The surface this binder covers belongs to a ketosteroid isomerase-like protein from Pseudoteredinibacter. It takes in the exposed side of a helix, where small alanines sit among polar and charged residues, along with neighbouring strands and loops. The binder is a 64-residue miniprotein with three helices and a short C-terminal tail. Every structure and binding effect described here is predicted by computation; none has been measured in a laboratory.

Target sequence: MTDVLIQTRLQLLKDFAQAWNDHDIDALMACMAEGCRFDSSAGADVFGKRAEGVEAVKASYEAIFTVFPDAKWNEDSHFVAGDRGVSEWRFTGTKADGSSVNLMGCDLFVFEGDKILVKDSYRKNPA

Starting binder sequence: SEAERAIDKAHALLLNLLENPSSNEETISVFYFAMDVIKKYRGSKDPEVKRRLAKATDVNALLP

Here is the predicted structure of the unmutated complex.
Amino acid sequence: MTDVLIQTRLQLLKDFAQAWNDHDIDALMACMAEGCRFDSSAGADVFGKRAEGVEAVKASYEAIFTVFPDAKWNEDSHFVAGDRGVSEWRFTGTKADGSSVNLMGCDLFVFEGDKILVKDSYRKNPA
Amino acid sequence: SEAERAIDKAHALLLNLLENPSSNEETISVFYFAMDVIKKYRGSKDPEVKRRLAKATDVNALLP
């Protein structure tokens, strides 16, 4: 049995992943709740680097596209459990020196209604 | 050069952002400054500019 809200949130995660792969910042931010937060996978704090609010979150997402114009989140898969969700993916991109990034990662989500309130990211640490 | 100085500044700011807690305002400011610099010089054919850009963008805070 699929709850209508669960189906909506699952589609939201699929749309969010599509927006990442399209490099569509407007579509990405349309998925984010007012008061959203992004905890990136690296930073000085136990939670990584925290961006709070739509402006800081948007800047963080745009920075990724600027560094990796060919960024792709490959083989994405998603699930939702109540107000929580997960996306798994394999990120690929080309660094400025021409070398490749190819690593598995995941996002833990908190939803608010039909929007993403928290995106909490984790990635494998390449050697 | 103007390019080299701008890139070195972006690199230093990005390292500080990664290594230290920062306010939302500081984070936004650093990311937009760095993004502007990267976009401006990404197409440079000057080997020294290219080397500096590679170094400045190899900061873990810029990975997903």
């Amino acid at each position: 049995m699929t709850d209508v809200l669960i189906q909506t949130r699952l589609q939201l995660l699929k749309d969010f992943a599509q927006a990442w792969n399209d490099h569509d910042i407007d579509a990405l931010m349309a998925c984010m709740a007012e008061g959203c937060r992004f905890d990136s996978s690296a930073g000085a704090d136990v939670f990584g680097k925290r961006a709070e609010g739509v402006e800081a979150v948007k800047a963080s997402y745009e920075a990724i596209f600027t560094v990796f114009p060919d960024a792709k989140w490959n083989e994405d898969s998603h699930f939702v459990a109540g107000d929580r969700g997960v996306s798994e993916w394999r990120f690929t991109g080309t660094k400025a020196d021409g070398s490749s990034v190819n690593l598995m990662g995941c996002d833990l989500f908190v939803f608010e209604g039909d929007k993403i309130l928290v995106k909490d990211s984790y990635r494998k640490n390449p050697a | 050069s103007e390019a080299e100085r701008a890139i070195d500044k972006a690199h230093a700011l990005l390292l500080n952002l990664l290594e230290n807690p920062s306010s939302n305002e500081e984070t936004i400011s650093v990311f937009y400054f760095a993004m502007d610099v990267i976009k401006k010089y990404r197409g440079s054919k000057d080997p020294e500019v290219k080397r500096r850009l590679a170094k400045a963008t190899d900061v873990n805070a810029l990975l997903p």

All mutations are in the binder, and target residues are always identified as such. Each variant is built from the current lead, the best design so far, and compared with it. The starting binder is the first lead.

Problem: I28, in helix 2, rests against target E55 and A56. R42, in the following loop, hydrogen-bonds to the backbone of target T66 and touches target P69. Is predicted binding impaired by I28T+R42H?

Solution: Yes, severely, and the variant is dropped. It has no reliable modelled position on the target. Threonine offers less nonpolar surface than isoleucine, and histidine lacks arginine's reach, so either mutation could be responsible.

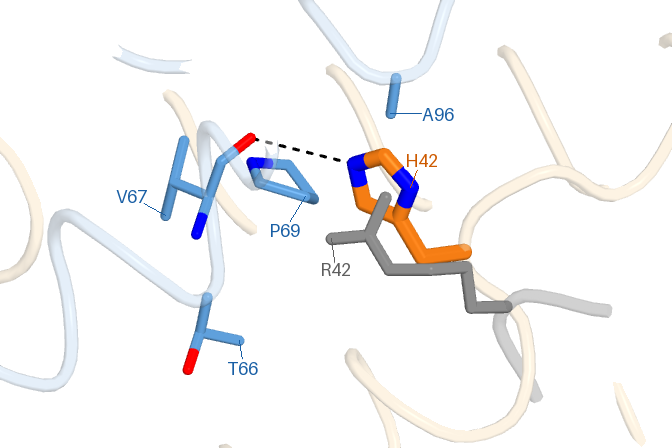
R42H near target T66, V67 and P69, with the old side chain gray, the new one orange and target residues blue. Dashes in these pictures mark polar contacts in a single prediction; a bond that most other predictions lack is treated as absent in the text.

Problem: I28 lies on target E55 and A56, while N60, in helix 3, only grazes target R123. How does I28N+N60E change predicted affinity?

Solution: It probably lowers it greatly, so the lead stands. Again no dependable complex emerges. Both failed variants put a polar residue at 28, which suggests a need for hydrophobic contact there, though neither tests that position alone.

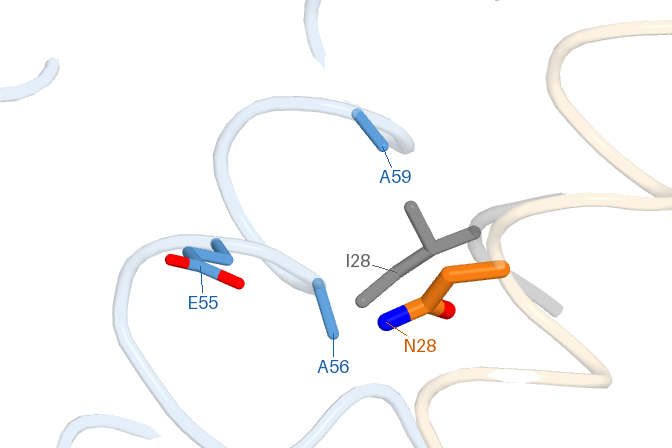
I28N beside target E55, A56 and A59.

Problem: In helix 3, A54 sits against target A96 and D97, and T57 brushes target V67 and A96. Explain whether the A54L+T57E variant is expected to gain or lose affinity.

Solution: It is expected to lose a great deal and is discarded. Its placement on the target is uncertain. Both new side chains are larger and may crowd the target loop, and glutamate could also be repelled by target D97. Their effects cannot be separated.

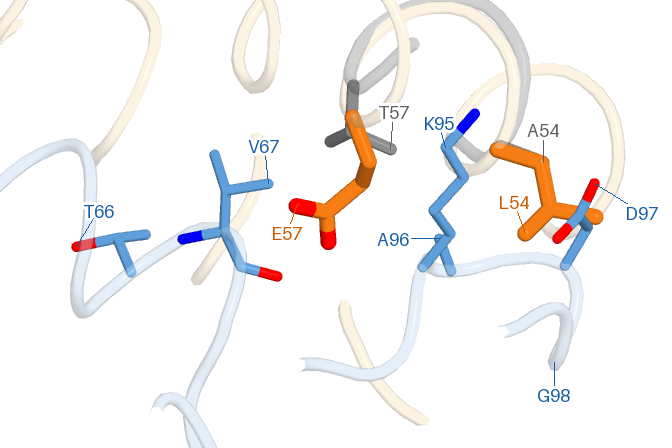
A54L+T57E laid onto the earlier pose, near target V67, K95, A96 and D97.

Problem: P64, the binder's last residue, hydrogen-bonds through its backbone to target S41 and R123. Is predicted binding impaired by P64I?

Solution: Not at all; it is enhanced, and this variant becomes the lead. The isoleucine meets target A63, I64 and V67 and keeps the backbone bond to target R123. Binder L63 gains a backbone bond to target S40 and contact with target K49, which binder L17 lets go. Removing proline's ring frees the backbone and supplies an amide hydrogen, which may let the tail settle more comfortably.

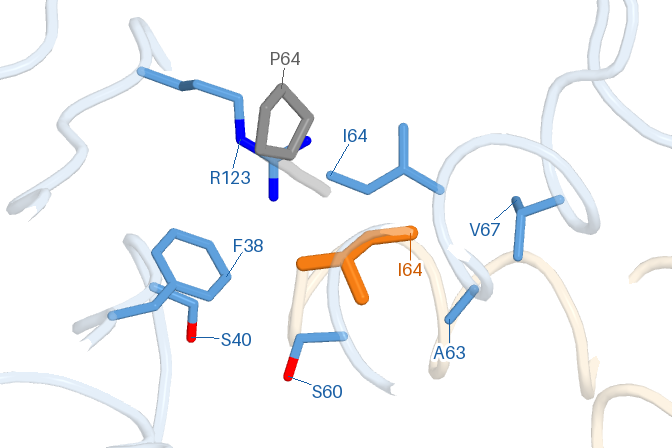
P64I with the old binder laid onto the new pose, near target S40, A63, I64, V67 and R123.

Problem: H11, in helix 1, has no lasting contact with the target, and I38, in helix 2, leans on target T66. How does H11K+I38M change predicted affinity?

Solution: It probably lowers it, and neither mutation is kept. K11 makes no lasting contact either, while M38 shifts to target V67. Binder F31 loses target A63, and binder A61 loses a backbone bond to target R123. The longer methionine may unsettle the helix's fit, but an effect of K11 cannot be excluded.

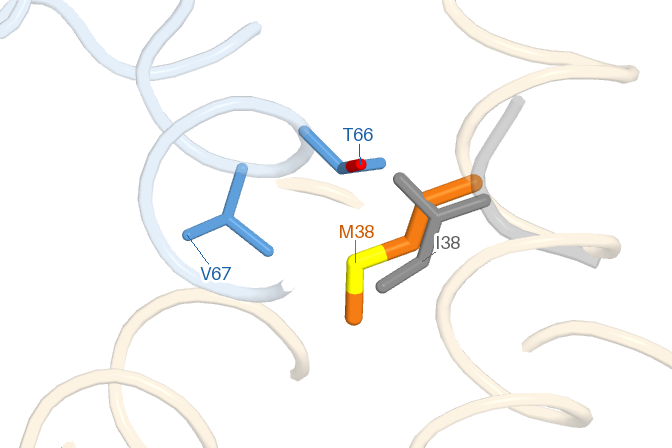
I38M beside target T66 and V67.

Problem: A34, in helix 2, makes no consistent target contact, and A54 touches target D97. Explain whether the A34M+A54S variant is expected to gain or lose affinity.

Solution: It is expected to gain, and both mutations enter the lead. M34 still has no consistent partner, and S54 lies against target A96. Binder I28, Y32 and I38 add contacts along the target helix, although binder I64 loses its bond to target R123. Serine is small and polar, plausibly suiting a loop that contains aspartate, but neither mutation can be credited alone.

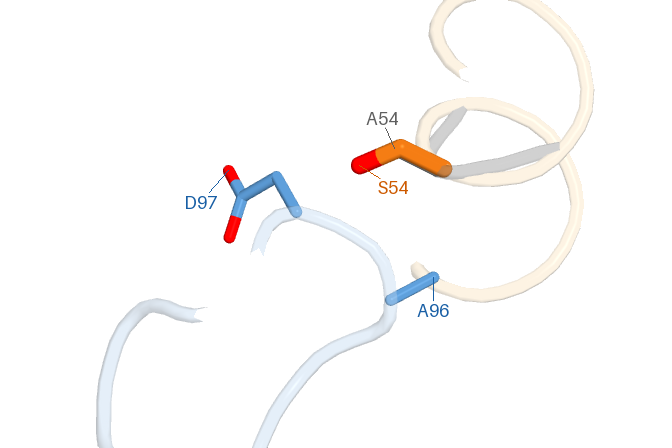
A54S beside target A96 and D97.

Problem: L62, at the end of helix 3, only skims target S40, S41, A42 and R123. Is predicted binding impaired by L62K?

Solution: Yes, it is impaired, so leucine stays. Lysine skims the same residues except target R123, and binder I38 loses target V67. A positive charge near that arginine may be unfavourable, though such faint contacts explain little.

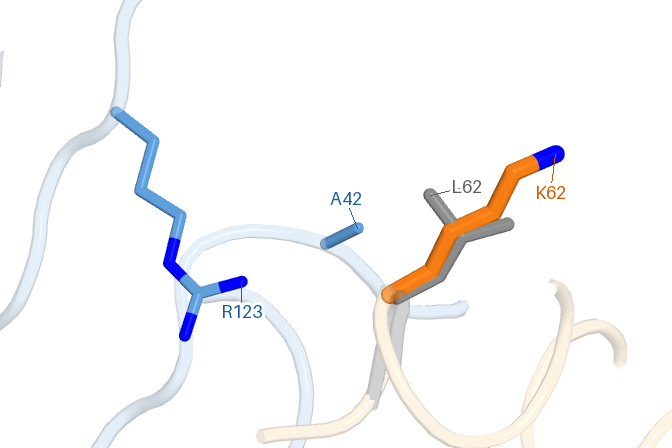
L62K near target A42 and R123.

Problem: Y32, in helix 2, lies against target A59 and E62 and hydrogen-bonds to the glutamate. How does Y32H change predicted affinity?

Solution: It probably lowers it, and the lead is unchanged. Histidine makes only glancing contact with both residues, and the hydrogen bond disappears. A few contacts form elsewhere without making up the difference. Tyrosine likely suits this spot because its ring covers the alanine while its hydroxyl reaches the carboxylate.

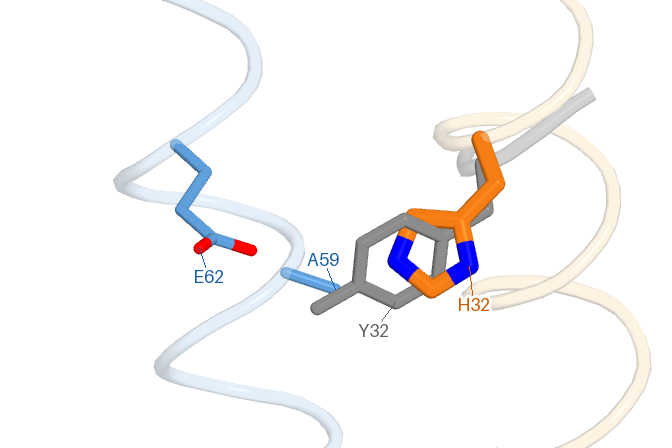
Y32H beside target A59 and E62.

Problem: T57, in helix 3, is in light contact with target V67 and A96. Explain whether the T57A variant is expected to gain or lose affinity.

Solution: It is expected to gain, and it takes over as lead. Alanine nestles against target F68 and K95. Binder F31 adds contacts with target A59 and A63, and binder M34 now reaches target A63, though a few other contacts lapse. Removing the branched side chain probably lets the binder sit closer, and alanine also favours a helical backbone.

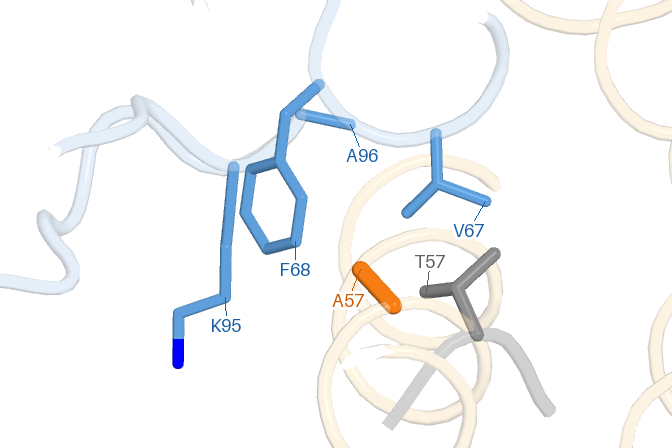
T57A among target V67, F68, K95 and A96.

Problem: M35, in helix 2, stretches across target E62, A63 and T66. Is predicted binding impaired by M35V?

Solution: Yes, severely, and methionine is retained. Valine touches target A63 and T66 but no longer target E62. The tail suffers too, with binder L62 losing target A42 and binder I64 losing target W20 and F38. A long, flexible side chain seems to span this part of the helix better than a short, branched one.

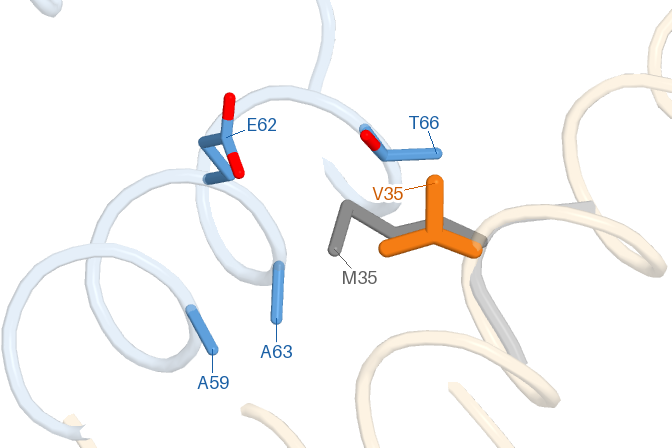
M35V beside target E62, A63 and T66.

Problem: I28 now contacts target E55, A56 and A59. L62 rests on target A42 and makes backbone hydrogen bonds to target S41 and A42. How does I28V+L62P change predicted affinity?

Solution: It probably lowers it greatly, so both mutations are dropped. V28 keeps the same partners, and P62 still bonds to both loop residues but no longer rests on target A42. Binder K50 loses target A96 and D97. These shifts do not clearly explain so large a fall; proline may strain the helix end, or valine may fill its site less well.

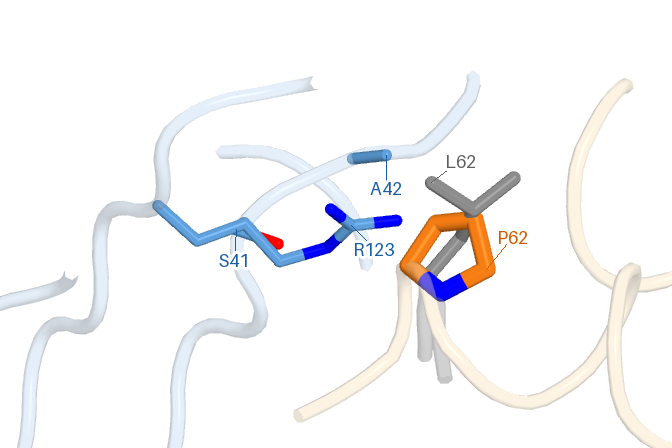
L62P near target S41, A42 and R123.

Problem: A57 fits against target F68 and K95. Explain whether the A57V variant is expected to gain or lose affinity.

Solution: It is expected to lose heavily, and alanine stays. Valine touches target V67 in place of those two residues, while binder L17, F31 and K50 each lose a contact. Valine is shaped much like the original threonine, so the likely problem with both is branched bulk in a tight space.

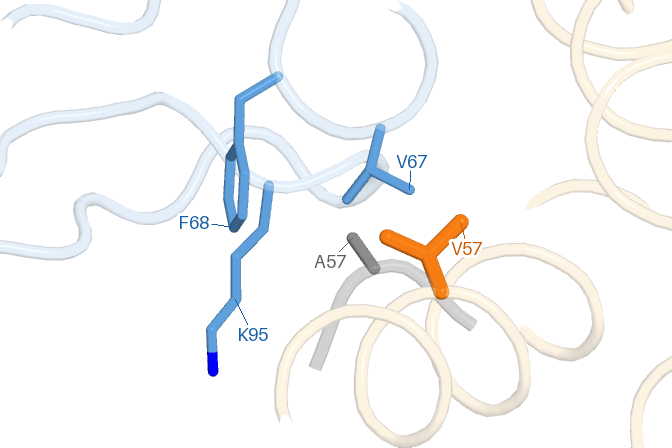
A57V among target V67, F68 and K95.

Problem: Binder I64 now touches target W20, F38, Y61 and I64, and its backbone hydrogen-bonds to target S41. Is predicted binding impaired by I64E?

Solution: No, it is roughly preserved, and without a clear gain the lead keeps isoleucine. Glutamate gives up the hydrophobic contacts, lies against target R123 and retains the bonds to target S41. Those backbone bonds may matter more than the side chain, or the nearby positive charge may offset the lost contacts.

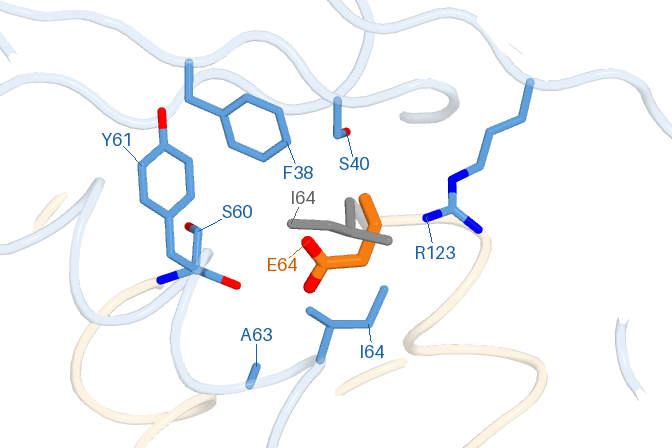
I64E near target F38, Y61, I64 and R123.

Problem: I28 sits over target E55, A56 and A59. How does I28H change predicted affinity?

Solution: It probably lowers it greatly, and the variant is set aside. No trustworthy bound arrangement is found. This single mutation shows that position 28 matters in its own right. A flat, polar ring is presumably a poor match for the shallow patch formed by the two alanines.

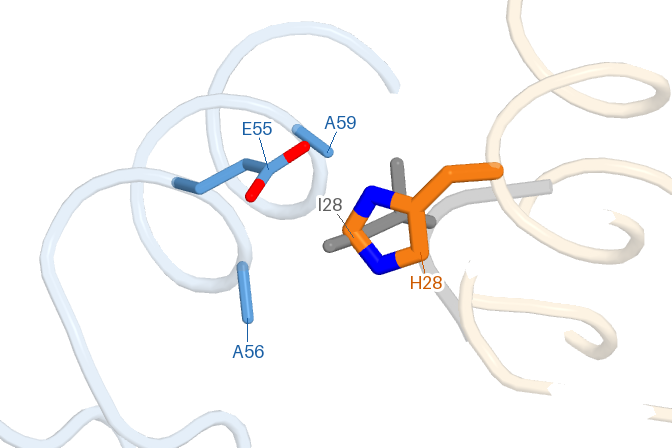
I28H beside target E55, A56 and A59.

Problem: F31, in helix 2, covers target A59, S60 and A63. Explain whether the F31V variant is expected to gain or lose affinity.

Solution: It is expected to lose a great deal, so phenylalanine remains. The variant cannot be placed reliably on the target. These small target residues leave room for a broad ring, and valine is probably too short to fill it.

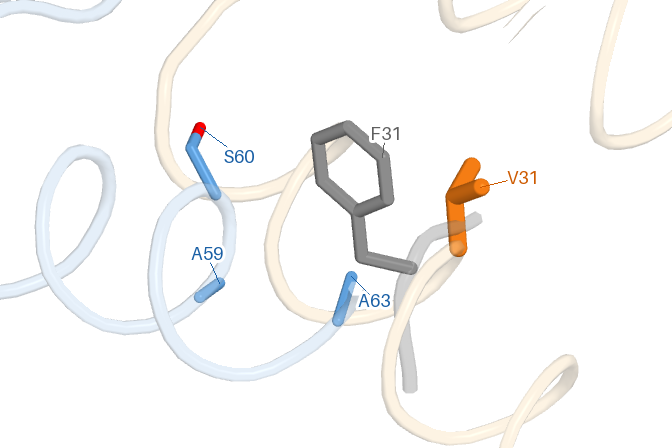
F31V laid onto the earlier pose, beside target A59, S60 and A63.

Problem: S54 touches target K95 and D97, and hydrogen-bonds to the backbone of target A96 and D97 and to the aspartate's side chain. Is predicted binding impaired by S54I?

Solution: Yes, severely, and serine is kept. The modelled complex becomes unreliable. Isoleucine has no hydroxyl for those bonds and adds bulk. Since alanine is tolerated here and the earlier leucine variant also fares badly, crowding is probably a large part of the cause.

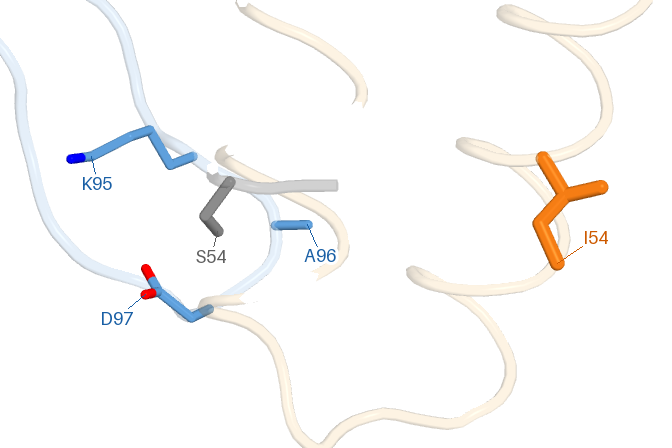
S54I laid onto the earlier pose, beside target K95, A96 and D97.

Problem: L15, in helix 1, has no persistent target contact, and P21, in the next loop, grazes target A44 and K49. How does L15K+P21K change predicted affinity?

Solution: It probably raises it, and both mutations are carried forward. K15 has no persistent partner, but K21 lies against target D45 and forms a salt bridge with it. Binder I64 gains target F91, while binder N20, N24 and I28 each lose a contact. The new charge pair is a plausible explanation, although P21K is not tested alone.

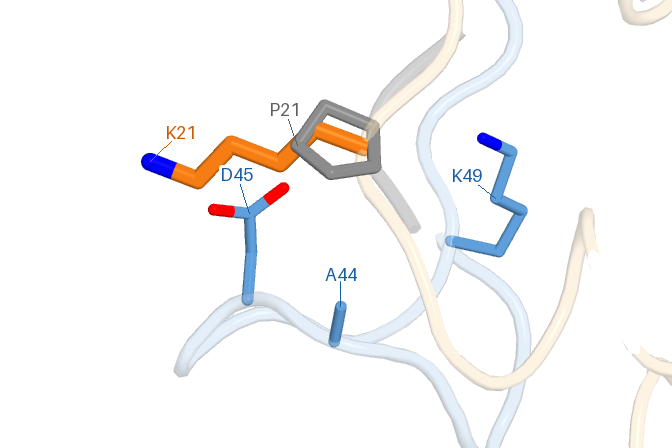
P21K near target A44, D45 and K49.

The best design overall carries L15K+P21K+A34M+A54S+T57A+P64I. It is predicted to bind far better than the starting binder, and its interface is modelled with confidence.

Final binder sequence: SEAERAIDKAHALLKNLLENKSSNEETISVFYFMMDVIKKYRGSKDPEVKRRLSKAADVNALLI

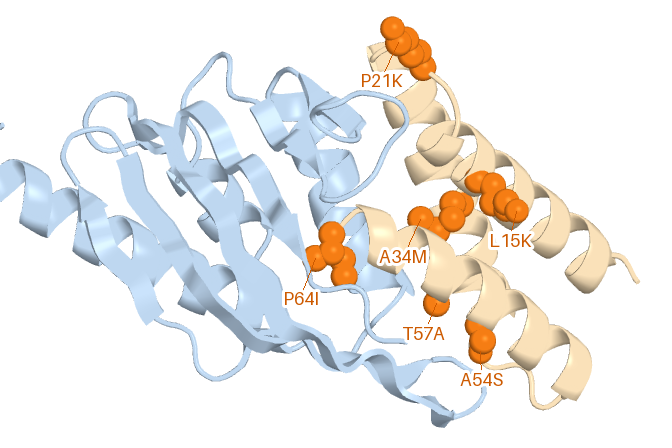
The final complex, with the target pale blue, the binder pale orange and side chains that differ from the start shown as orange spheres.

Against the target helix, the predictions favour substantial hydrophobic side chains on binder helix 2: isoleucine at 28 over target E55 and A56, phenylalanine at 31 over target A59, S60 and A63, and methionine at 35 across target E62, A63 and T66. Tyrosine at 32 adds a hydrogen bond to target E62. Shorter or more polar replacements at these positions are best avoided.

Facing target F68 and the target loop from K95 to D97, the predictions favour small residues: a hydrogen-bonding serine at 54 and alanine at 57, next to the salt bridge between binder D58 and target K95. Bulky or branched side chains are disfavoured at both positions.

At the edges, they favour a tail whose backbone bonds to target S40, S41 and A42, with leucine rather than lysine at 62. Position 64 accepts isoleucine or glutamate, and proline is best avoided there. Lysine at 21, paired with target D45, is also favoured, though its support comes only from a double mutation.